The target is tRNA 5-hydroxyuridine methyltransferase from Bacillota.

Target sequence, possibly a single domain: MEEYAKANAIPIAQPETMRFIEVLIKSTNAKKVLEIGSAIGYSAISMAMCGASVTTIERDENMLSVVRSNIKKYAFDKRIKVLAGDALSVVENLSGTFDFIFLDAAKGQYPEFLPHLLRLLKDGGILVSDNILYRGMVATDELAIRRKTTIIKRLRAYLDTLCHSDELTTAIVPIGDGAAVSVKKSSNRQ

Starting nanobody, numbered sequentially along the chain: EVQLLESGGGLVQPGGSLRLSCAASGFTGTPIIGSWVRQAPGKGPEWVSGIIIISGSTYYADSVKGRFTISRDNSKNTLYLQMNSLRAEDTAVYYCARLDRYRDGSYEVYRGQGTLVTVSS

Predicted structure:
């Protein structure tokens, strides 16, 4: 039981979230995937096995070494591209479009990612925002409570933007710690 | 000590069949992803097949779809690759790889030492 609680605290997508992502990639035949938050490469490898070309972003030098080693062991060097750097900086300068974007980064930064992700997402593309329902907050420290309140406010603002956007159609799915699934509306009605 | 031991390789004629096995011993983690990777002489490694254990989904490179089948035996902690309709271009050293999750929340990726498959007329 304790290892499952610890696994939920690790920055790795939960198994049920990855099964859901797998179904989405297969059902939409997504070929180009952007992932924000590489961790050990588990989700990137899983999505590449589904047939996608994956671009993933990681800034920590120790994690970069681990991710690249794991990709090499699976011979996915040509299917998974690892971009080193701060995720906001990388997406600000990234060009092209993606069929599918998986956002699993620091929750407080989700509002700042959104304009860049909208630019990078093709018409009809899917954005999955993970961990949008903040759970398991256990704080007896007033300072810790204030920090979690700020994260909750930013996530609520993010969800409000997703749900009221003229550019997206969004559903909230109660898997793992909650996910928002958004489809980018076509700009071409003709 | 943790070991992945591939076996079942050998010399076979074009159109023939082989079954590769990857026996795992000494593991205390839970297998999450199993895979086969091959490397032909003078070439880079190529991913062949994989299984995502939590979903049961199996996946194949286009070059082997319809000819190869990945499977596992939970009771023996063993991964298999059934290779049918073998071609000369299937000649390679075949490695198994797997990703395991441990009780402390850590993950490890392992790869075996490989078994040689030669397809020659």
């Amino acid at each position: 039981m304790e290892e499952y609680a610890k696994a939920n605290a690790i920055p790795i997508a939960q198994p049920e979230t990855m099964r859901f992502i797998e179904v989405l990639i297969k059902s939409t035949n997504a070929k180009k995937v952007l992932e924000i938050g590489s961790a050990i490469g588990y989700s990137a490898i899983s999505m590449a096995m589904c047939g996608a070309s994956v671009t993933t972003i990681e800034r920590d030098e120790n994690m970069l070494s681990v991710v690249r080693s794991n990709i090499k062991k699976y011979a996915f060097d040509k299917r998974i591209k690892v971009l080193a750097g701060d995720a906001l900086s990388v997406v600000e300068n990234l060009s092209g479009t993606f069929d599918f974007i998986f956002l699993d980064a620091a929750k407080g930064q989700y509002p700042e990612f959104l304009p860049h992700l909208l630019r990078l997402l093709k018409d009809g593309g899917i954005l999955v925002s993970d961990n949008i329902l903040y759970r398991g907050m256990v704080a007896t420290d007033e300072l810790a409570i204030r920090r979690k309140t700020t994260i909750i406010k930013r996530l609520r603002a993010y969800l409000d933007t997703l749900c009221h956007s003229d550019e997206l159609t969004t559903a909230i799915v109660p898997i793992g710690d909650g996910a928002a699934v958004s489809v980018k509306k076509s700009s071409n009605r003709q | 000590e943790v070991q992945l031991l591939e076996s079942g390789g050998g010399l076979v004629q074009p159109g023939g069949s082989l079954r590769l096995s990857c026996a795992a011993s000494g593991f205390t983690g839970t297998p999450i992803i199993g895979s086969w990777v091959r490397q032909a002489p003078g070439k880079g490694p190529e991913w062949v097949s994989g299984i995502i254990i939590i979903s049961g989904s199996t996946y194949y490179a286009d070059s082997v779809k319809g000819r190869f089948t990945i499977s596992r035996d939970n009771s023996k902690n063993t991964l298999y690759l059934q290779m049918n309709s073998l071609r000369a271009e299937d000649t390679a050293v075949y490695y198994c790889a797997r990703l395991d999750r441990y009780r402390d929340g850590s993950y490890e990726v392992y790869r075996g030492q490989g078994t040689l498959v030669t397809v020659s007329s």

All structures and binding outcomes here are computed predictions, not measurements.

Q: What does R103S, in the binder's CDR3 loop, do?

A: It is predicted to be tolerated, with binding about the same. Neither arginine nor serine keeps a steady contact with the target, which probably explains why losing the charge matters so little. The starting design remains the best so far.

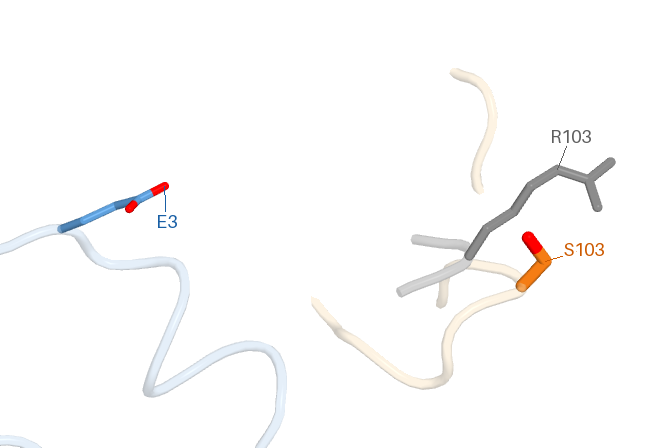
R103S is shown with target E3, with the old side chain in gray, the new one in orange and the target residue in blue. Dashes in these pictures mark polar contacts in a single prediction; a bond that most other predictions lack is treated as absent in the text.

Q: How does I54Y, in CDR2, fare?

A: This variant is predicted to bind better. Tyrosine rests against target P15, as isoleucine does, while binder Y59 stops packing against target E22. Aromatic rings often stack well on proline, so a better fit is plausible, though the contacts alone don't explain the gain. I54Y is carried forward.

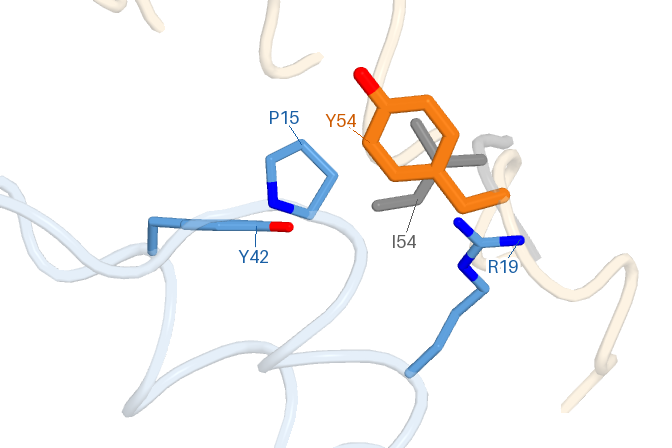
I54Y is shown with target P15, R19 and Y42.

Q: What happens when G50R in CDR2 is paired with Y107P in CDR3?

A: The modelled interaction gets far weaker, and neither substitution is kept. Beforehand, binder G50 just grazes target M49, and binder Y107 lies against target I12, I40 and Y42. The variant cannot be placed reliably on the target, so its contacts are unknown. Arginine may crowd the interface, while proline removes an aromatic ring and constrains the loop. Either could be responsible.

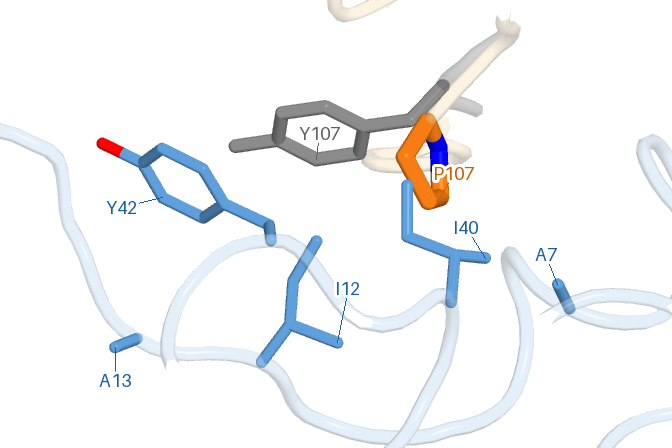
Y107P is shown with target A7, I12, A13, I40 and Y42, with the variant laid onto the earlier design's pose.

Q: What about Y59R in CDR2 together with D104K in CDR3?

A: The pair is predicted to be very damaging and is dropped. Binder Y59 hydrogen-bonds to target E22 and K26 and packs against K26, M49 and C50, whereas binder D104 only brushes target N8. No dependable binding arrangement emerges for the variant. Trading the ring for a positive charge near target K26 is a plausible cause, but the two substitutions are not separated here.

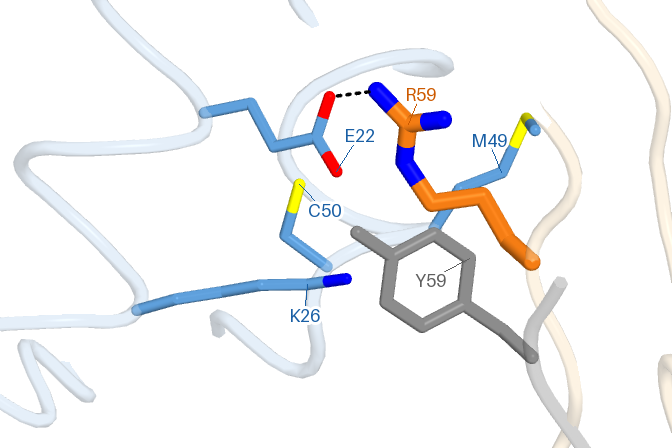
Y59R is shown with target E22, K26, M49 and C50.

Q: How does the binder respond to one substitution in each CDR: I33Y, G50L and G105N?

A: It is predicted to bind far worse, so the best design so far stands. Binder I33 sits against target Y42, M49 and Y74, with a backbone hydrogen bond to Y74. The binder's glycines at 50 and 105 lightly touch target M49 and N8, respectively. All three replacements add bulk, so crowding is possible, but the variant's placement is too uncertain to show where.

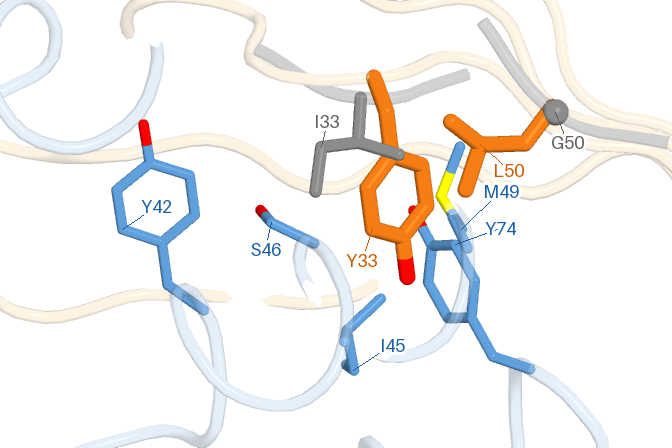
I33Y and G50L are shown with target Y42, I45, S46, M49 and Y74, with the variant superimposed on the earlier design's pose.

Q: What does G50I do on its own?

A: The modelled interaction becomes much weaker, and glycine stays. Although glycine makes only glancing contact with target M49, this one CDR2 substitution leaves the binder without a convincing fit. The likely lesson is that position 50 has little room for a side chain, which also agrees with the variants carrying arginine or leucine there.

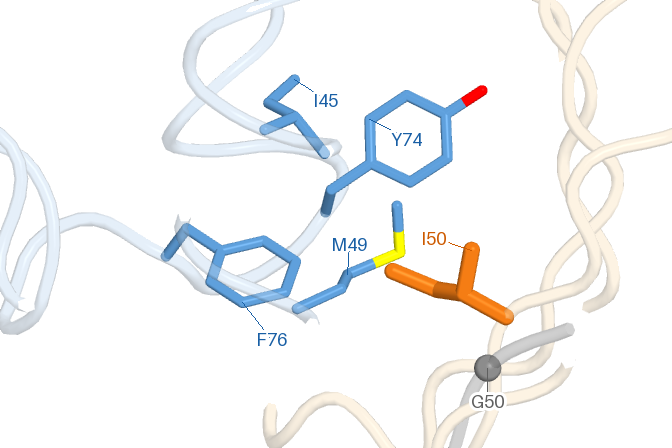
G50I is shown with target I45, M49, Y74 and F76.

Q: What comes of combining G50P and Y54F in CDR2 with R98K in CDR3?

A: Predicted binding is far worse, and all three are set aside. In the best design so far, binder Y54 leans on target P15, while binder G50 and R98 skim target M49 and Y74, respectively. The variant's contacts cannot be assigned with confidence. Y54F and R98K are conservative changes, so suspicion falls on losing the glycine, though this variant cannot prove it.

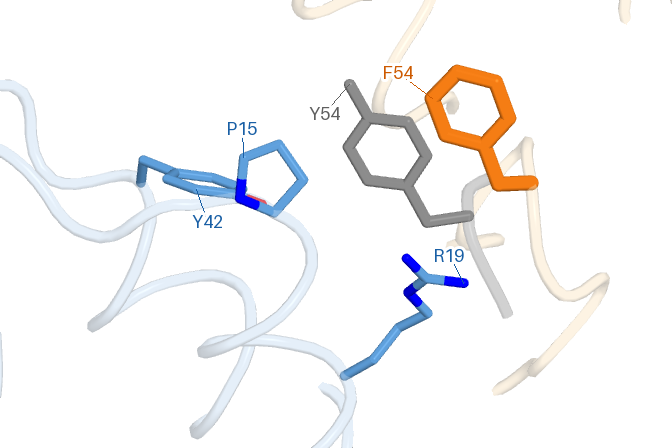
Y54F is shown with target P15, R19 and Y42, with the variant laid onto the earlier design's pose.

Q: What is the effect of S35F, in CDR1?

A: It is predicted to be damaging and is not kept. Serine packs against target Y74, and phenylalanine reaches both Y74 and F76, but the binder shifts. Binder W47 and Y107 gain contacts with target A75 and G41, respectively. Meanwhile, binder I33 loses its packing and backbone hydrogen bond with target Y74, binder P45 leaves target A75, and binder R111 comes near the like charge of target K73. The larger ring seems to win its extra contact at its neighbors' expense.

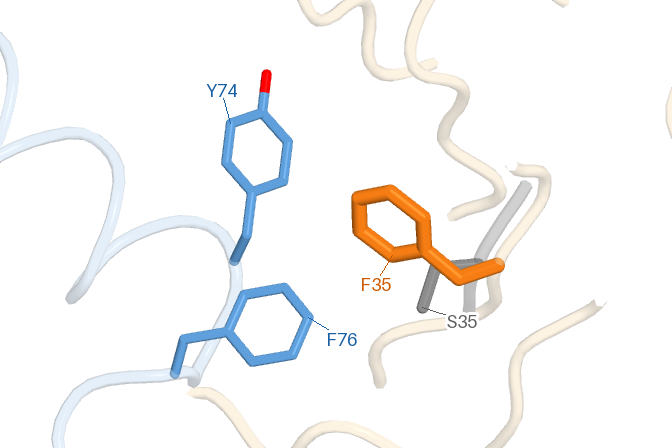
S35F is shown with target Y74 and F76.

Q: How does I33W, also in CDR1, turn out?

A: This variant is predicted to bind much worse, so isoleucine stays. Isoleucine nestles among target Y42, M49 and Y74, whereas the tryptophan variant finds no well-defined position on the target. Being hydrophobic is apparently not enough. A large aromatic ring probably doesn't fit, which is consistent with the variant containing I33Y.

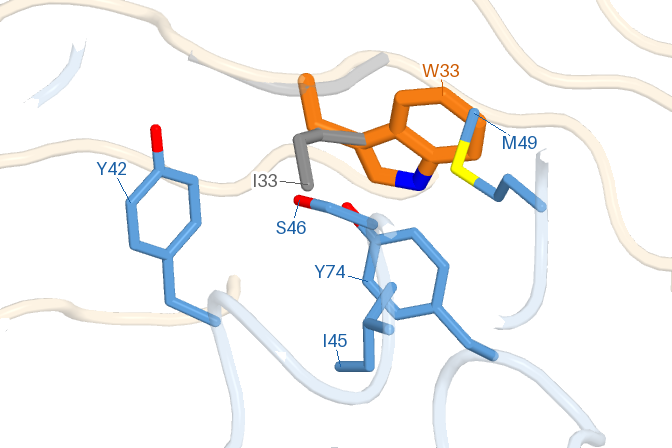
I33W is shown with target Y42, I45, S46, M49 and Y74, with the variant overlaid on the earlier design's pose.

Q: What follows from Y59M, in CDR2?

A: The modelled interaction gets far weaker, and tyrosine is retained. Methionine still touches target M49, but loses the hydrogen bonds to target E22 and K26 and the packing against K26 and C50. Binder I52 also loses contact with target M49. This site appears to need tyrosine's combination of a flat packing surface and a polar tip.

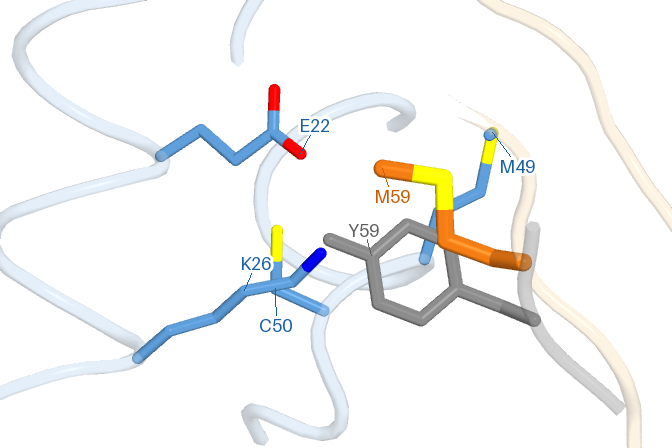
Y59M is shown with target E22, K26, M49 and C50.

Q: What do S35N in CDR1 and Y54L in CDR2 do together?

A: They are predicted to be highly damaging, and neither is carried forward. Before the change, binder S35 meets target Y74 and binder Y54 meets target P15. Afterward, the complex is too uncertain to read. Asparagine may be too large beside target Y74, or leucine may suit the proline less well than a ring does.

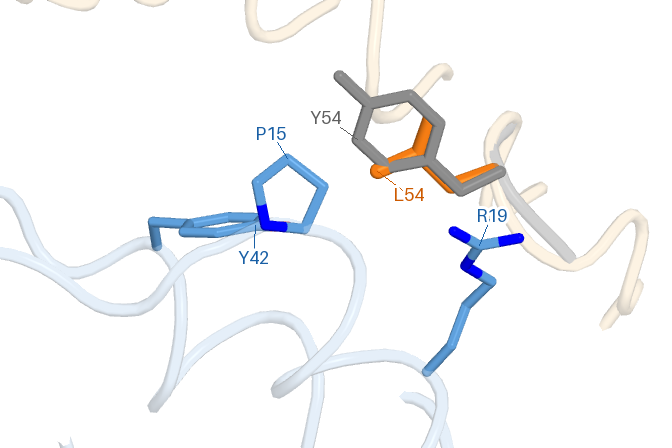
Y54L is shown with target P15, R19 and Y42, with the variant laid onto the earlier design's pose.

Q: What about I52Y and Y59D in CDR2, plus V109E in CDR3?

A: The variant is predicted to bind far worse and is discarded. Binder I52 packs against target E22 and M49, and binder Y59 hydrogen-bonds to target E22 and K26. Binder V109 lies along target N70, K73 and Y74. With no trustworthy model of the new complex, several explanations remain open: tyrosine may crowd its site, aspartate may repel target E22, and glutamate may be costly to bury.

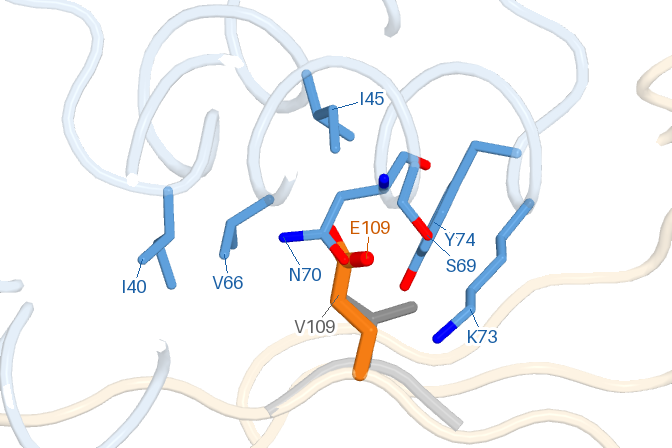
V109E is shown with target I40, I45, V66, S69, N70, K73 and Y74, with the variant superimposed on the earlier design's pose.

Q: How do A97F, S106Q and Y107M, all in CDR3, fare?

A: The modelled interaction weakens greatly, leaving the best design so far unchanged. Binder A97 sits against target Y74, binder S106 has no lasting contact, and binder Y107 covers target I12, I40 and Y42. Where the variant would sit is unclear. Extra bulk beside target Y74 would echo S35F, but the loss cannot be pinned on one substitution.

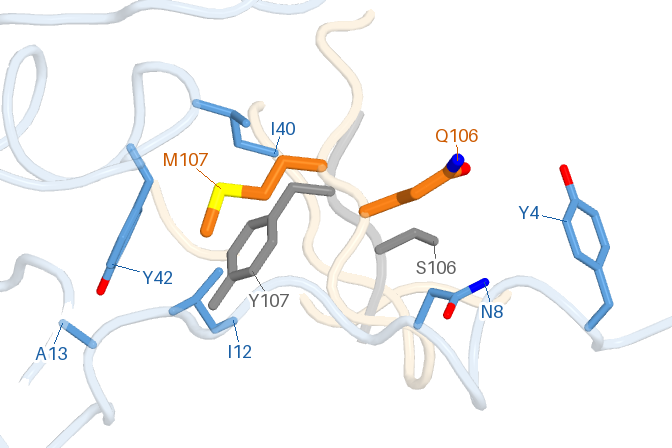
Y107M and S106Q are shown with target Y4, N8, I12, A13, I40 and Y42.

Q: What happens with G34S in CDR1 and S106F in CDR3?

A: The pair is predicted to be advantageous, and both join the best design so far. Binder position 34 goes from no steady contact to a light touch on target Y74, while position 106 has no steady contact before or after.

Most of the differences lie elsewhere. Binder Y54 and V109 gain backbone hydrogen bonds to target R19 and N70, respectively, and binder L99 now packs against target Y74. Binder W47 loses its packing with target Y74, as does binder Y107 with target I12. The benefit may come from a subtle resettling of the loops, and neither substitution can claim it alone.

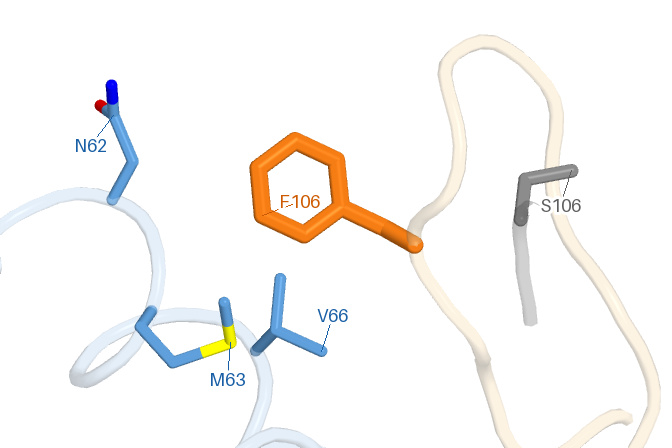
S106F is shown with target N62, M63 and V66, with the old binder laid onto the new pose.

Q: What does F106R, in CDR3, do?

A: It is predicted to bind worse, so phenylalanine stays. Neither side chain holds a steady contact with the target, but binder V109 loses its backbone hydrogen bond to target N70. Position 106 may therefore influence how the nearby backbone lies against the target.

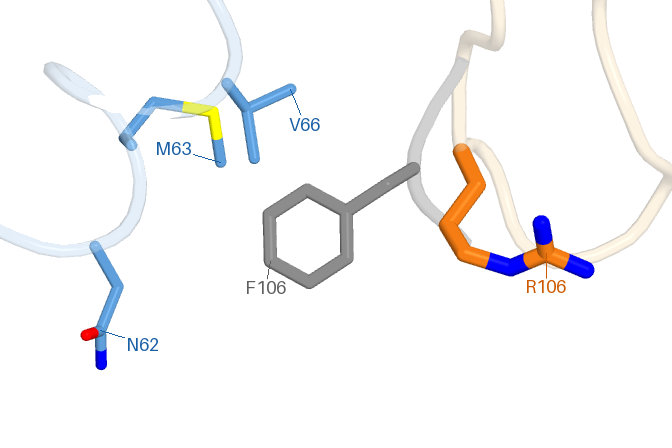
F106R is shown with target N62, M63 and V66.

Q: What is the effect of I53V, in CDR2?

A: The modelled interaction is about as strong as before, and the substitution is not adopted. Neither residue engages the target consistently. Binder Y59 gains packing against target E22, while binder Y54 loses its backbone hydrogen bond to target R19, changes that may roughly cancel.

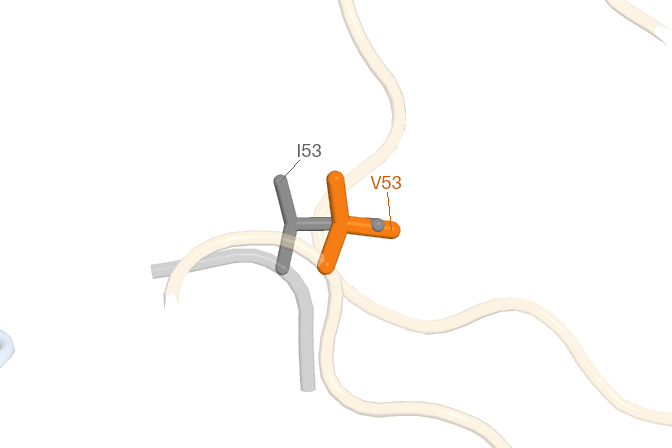
I53V is shown with no target residue close enough to be drawn.

Q: What comes of S35G in CDR1 with Y107R and V109S in CDR3?

A: The modelled interaction gets stronger, and all three are kept. The binder shifts, and its V37 gains contact with target A75. Glycine at 35 only grazes target Y74, where serine packs against it. Position 107 trades packing against target I40 for a backbone hydrogen bond to target N70.

Serine at 109 gives up valine's contact with target Y74, keeps the packing and backbone hydrogen bonds with target N70 and K73, and adds another hydrogen bond to N70. A small hydroxyl group plausibly suits this polar stretch of helix, but the credit belongs to the three substitutions as a set.

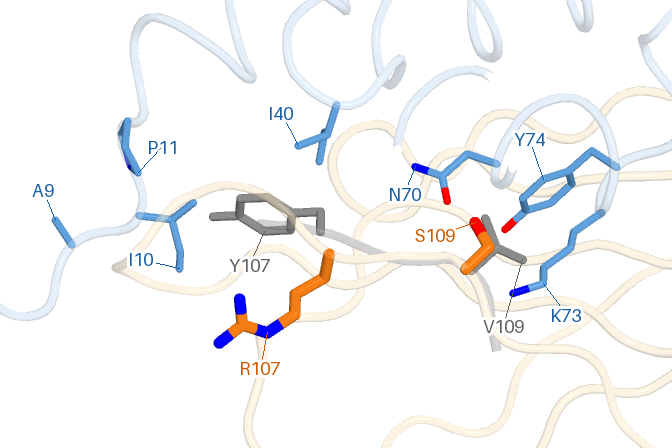
V109S and Y107R are shown with target A9, I10, P11, I40, N70, K73 and Y74.

The best design overall carries G34S, S35G, I54Y, S106F, Y107R and V109S. It is predicted to bind far better than the start, with a confidently modelled interface.

Final sequence: EVQLLESGGGLVQPGGSLRLSCAASGFTGTPIISGWVRQAPGKGPEWVSGIIIYSGSTYYADSVKGRFTISRDNSKNTLYLQMNSLRAEDTAVYYCARLDRYRDGFRESYRGQGTLVTVSS

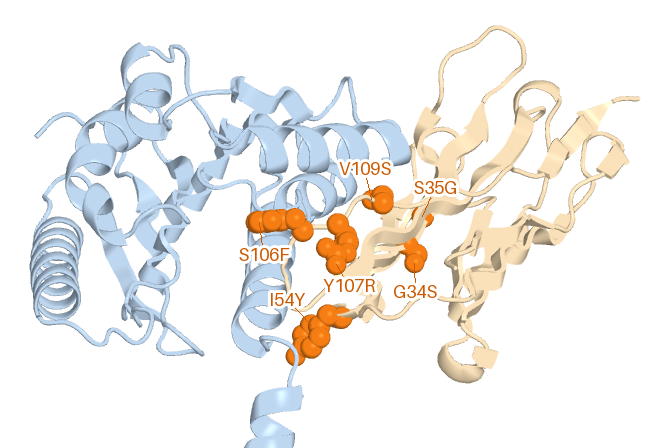
The whole final complex is shown with the target in pale blue, the binder in pale orange and the side chains that differ from the start as orange spheres.

The predictions favor a binder that fits snugly around target Y42, M49 and Y74. Binder I32, I33 and I52 supply aliphatic packing, helped by framework V37 and W47, while binder I33, R98 and L99 make backbone hydrogen bonds to target Y74. Space seems to matter here too: the favored residues are glycine at binder position 50, glycine or serine at 35 and, less certainly, alanine at 97.

In CDR2, the predictions favor tyrosine at 54 against target P15, and tyrosine at 59, which packs against target K26, M49 and C50. Binder Y59 also joins S55 and S57 in hydrogen-bonding to target E22.

CDR3 is favored with a mix of nonpolar and polar contacts. In the final model, binder F106 rests on target I40, M63 and V66, binder R107 and S109 hydrogen-bond to target N70, and binder E108 forms a salt bridge with target K73. Binder positions 53 and 103 appear indifferent to the substitutions tried.

The predictions argue most clearly against putting a bulky residue at binder position 50, placing a large aromatic ring at 33 or 35, giving up tyrosine at 59, or replacing phenylalanine with arginine at 106.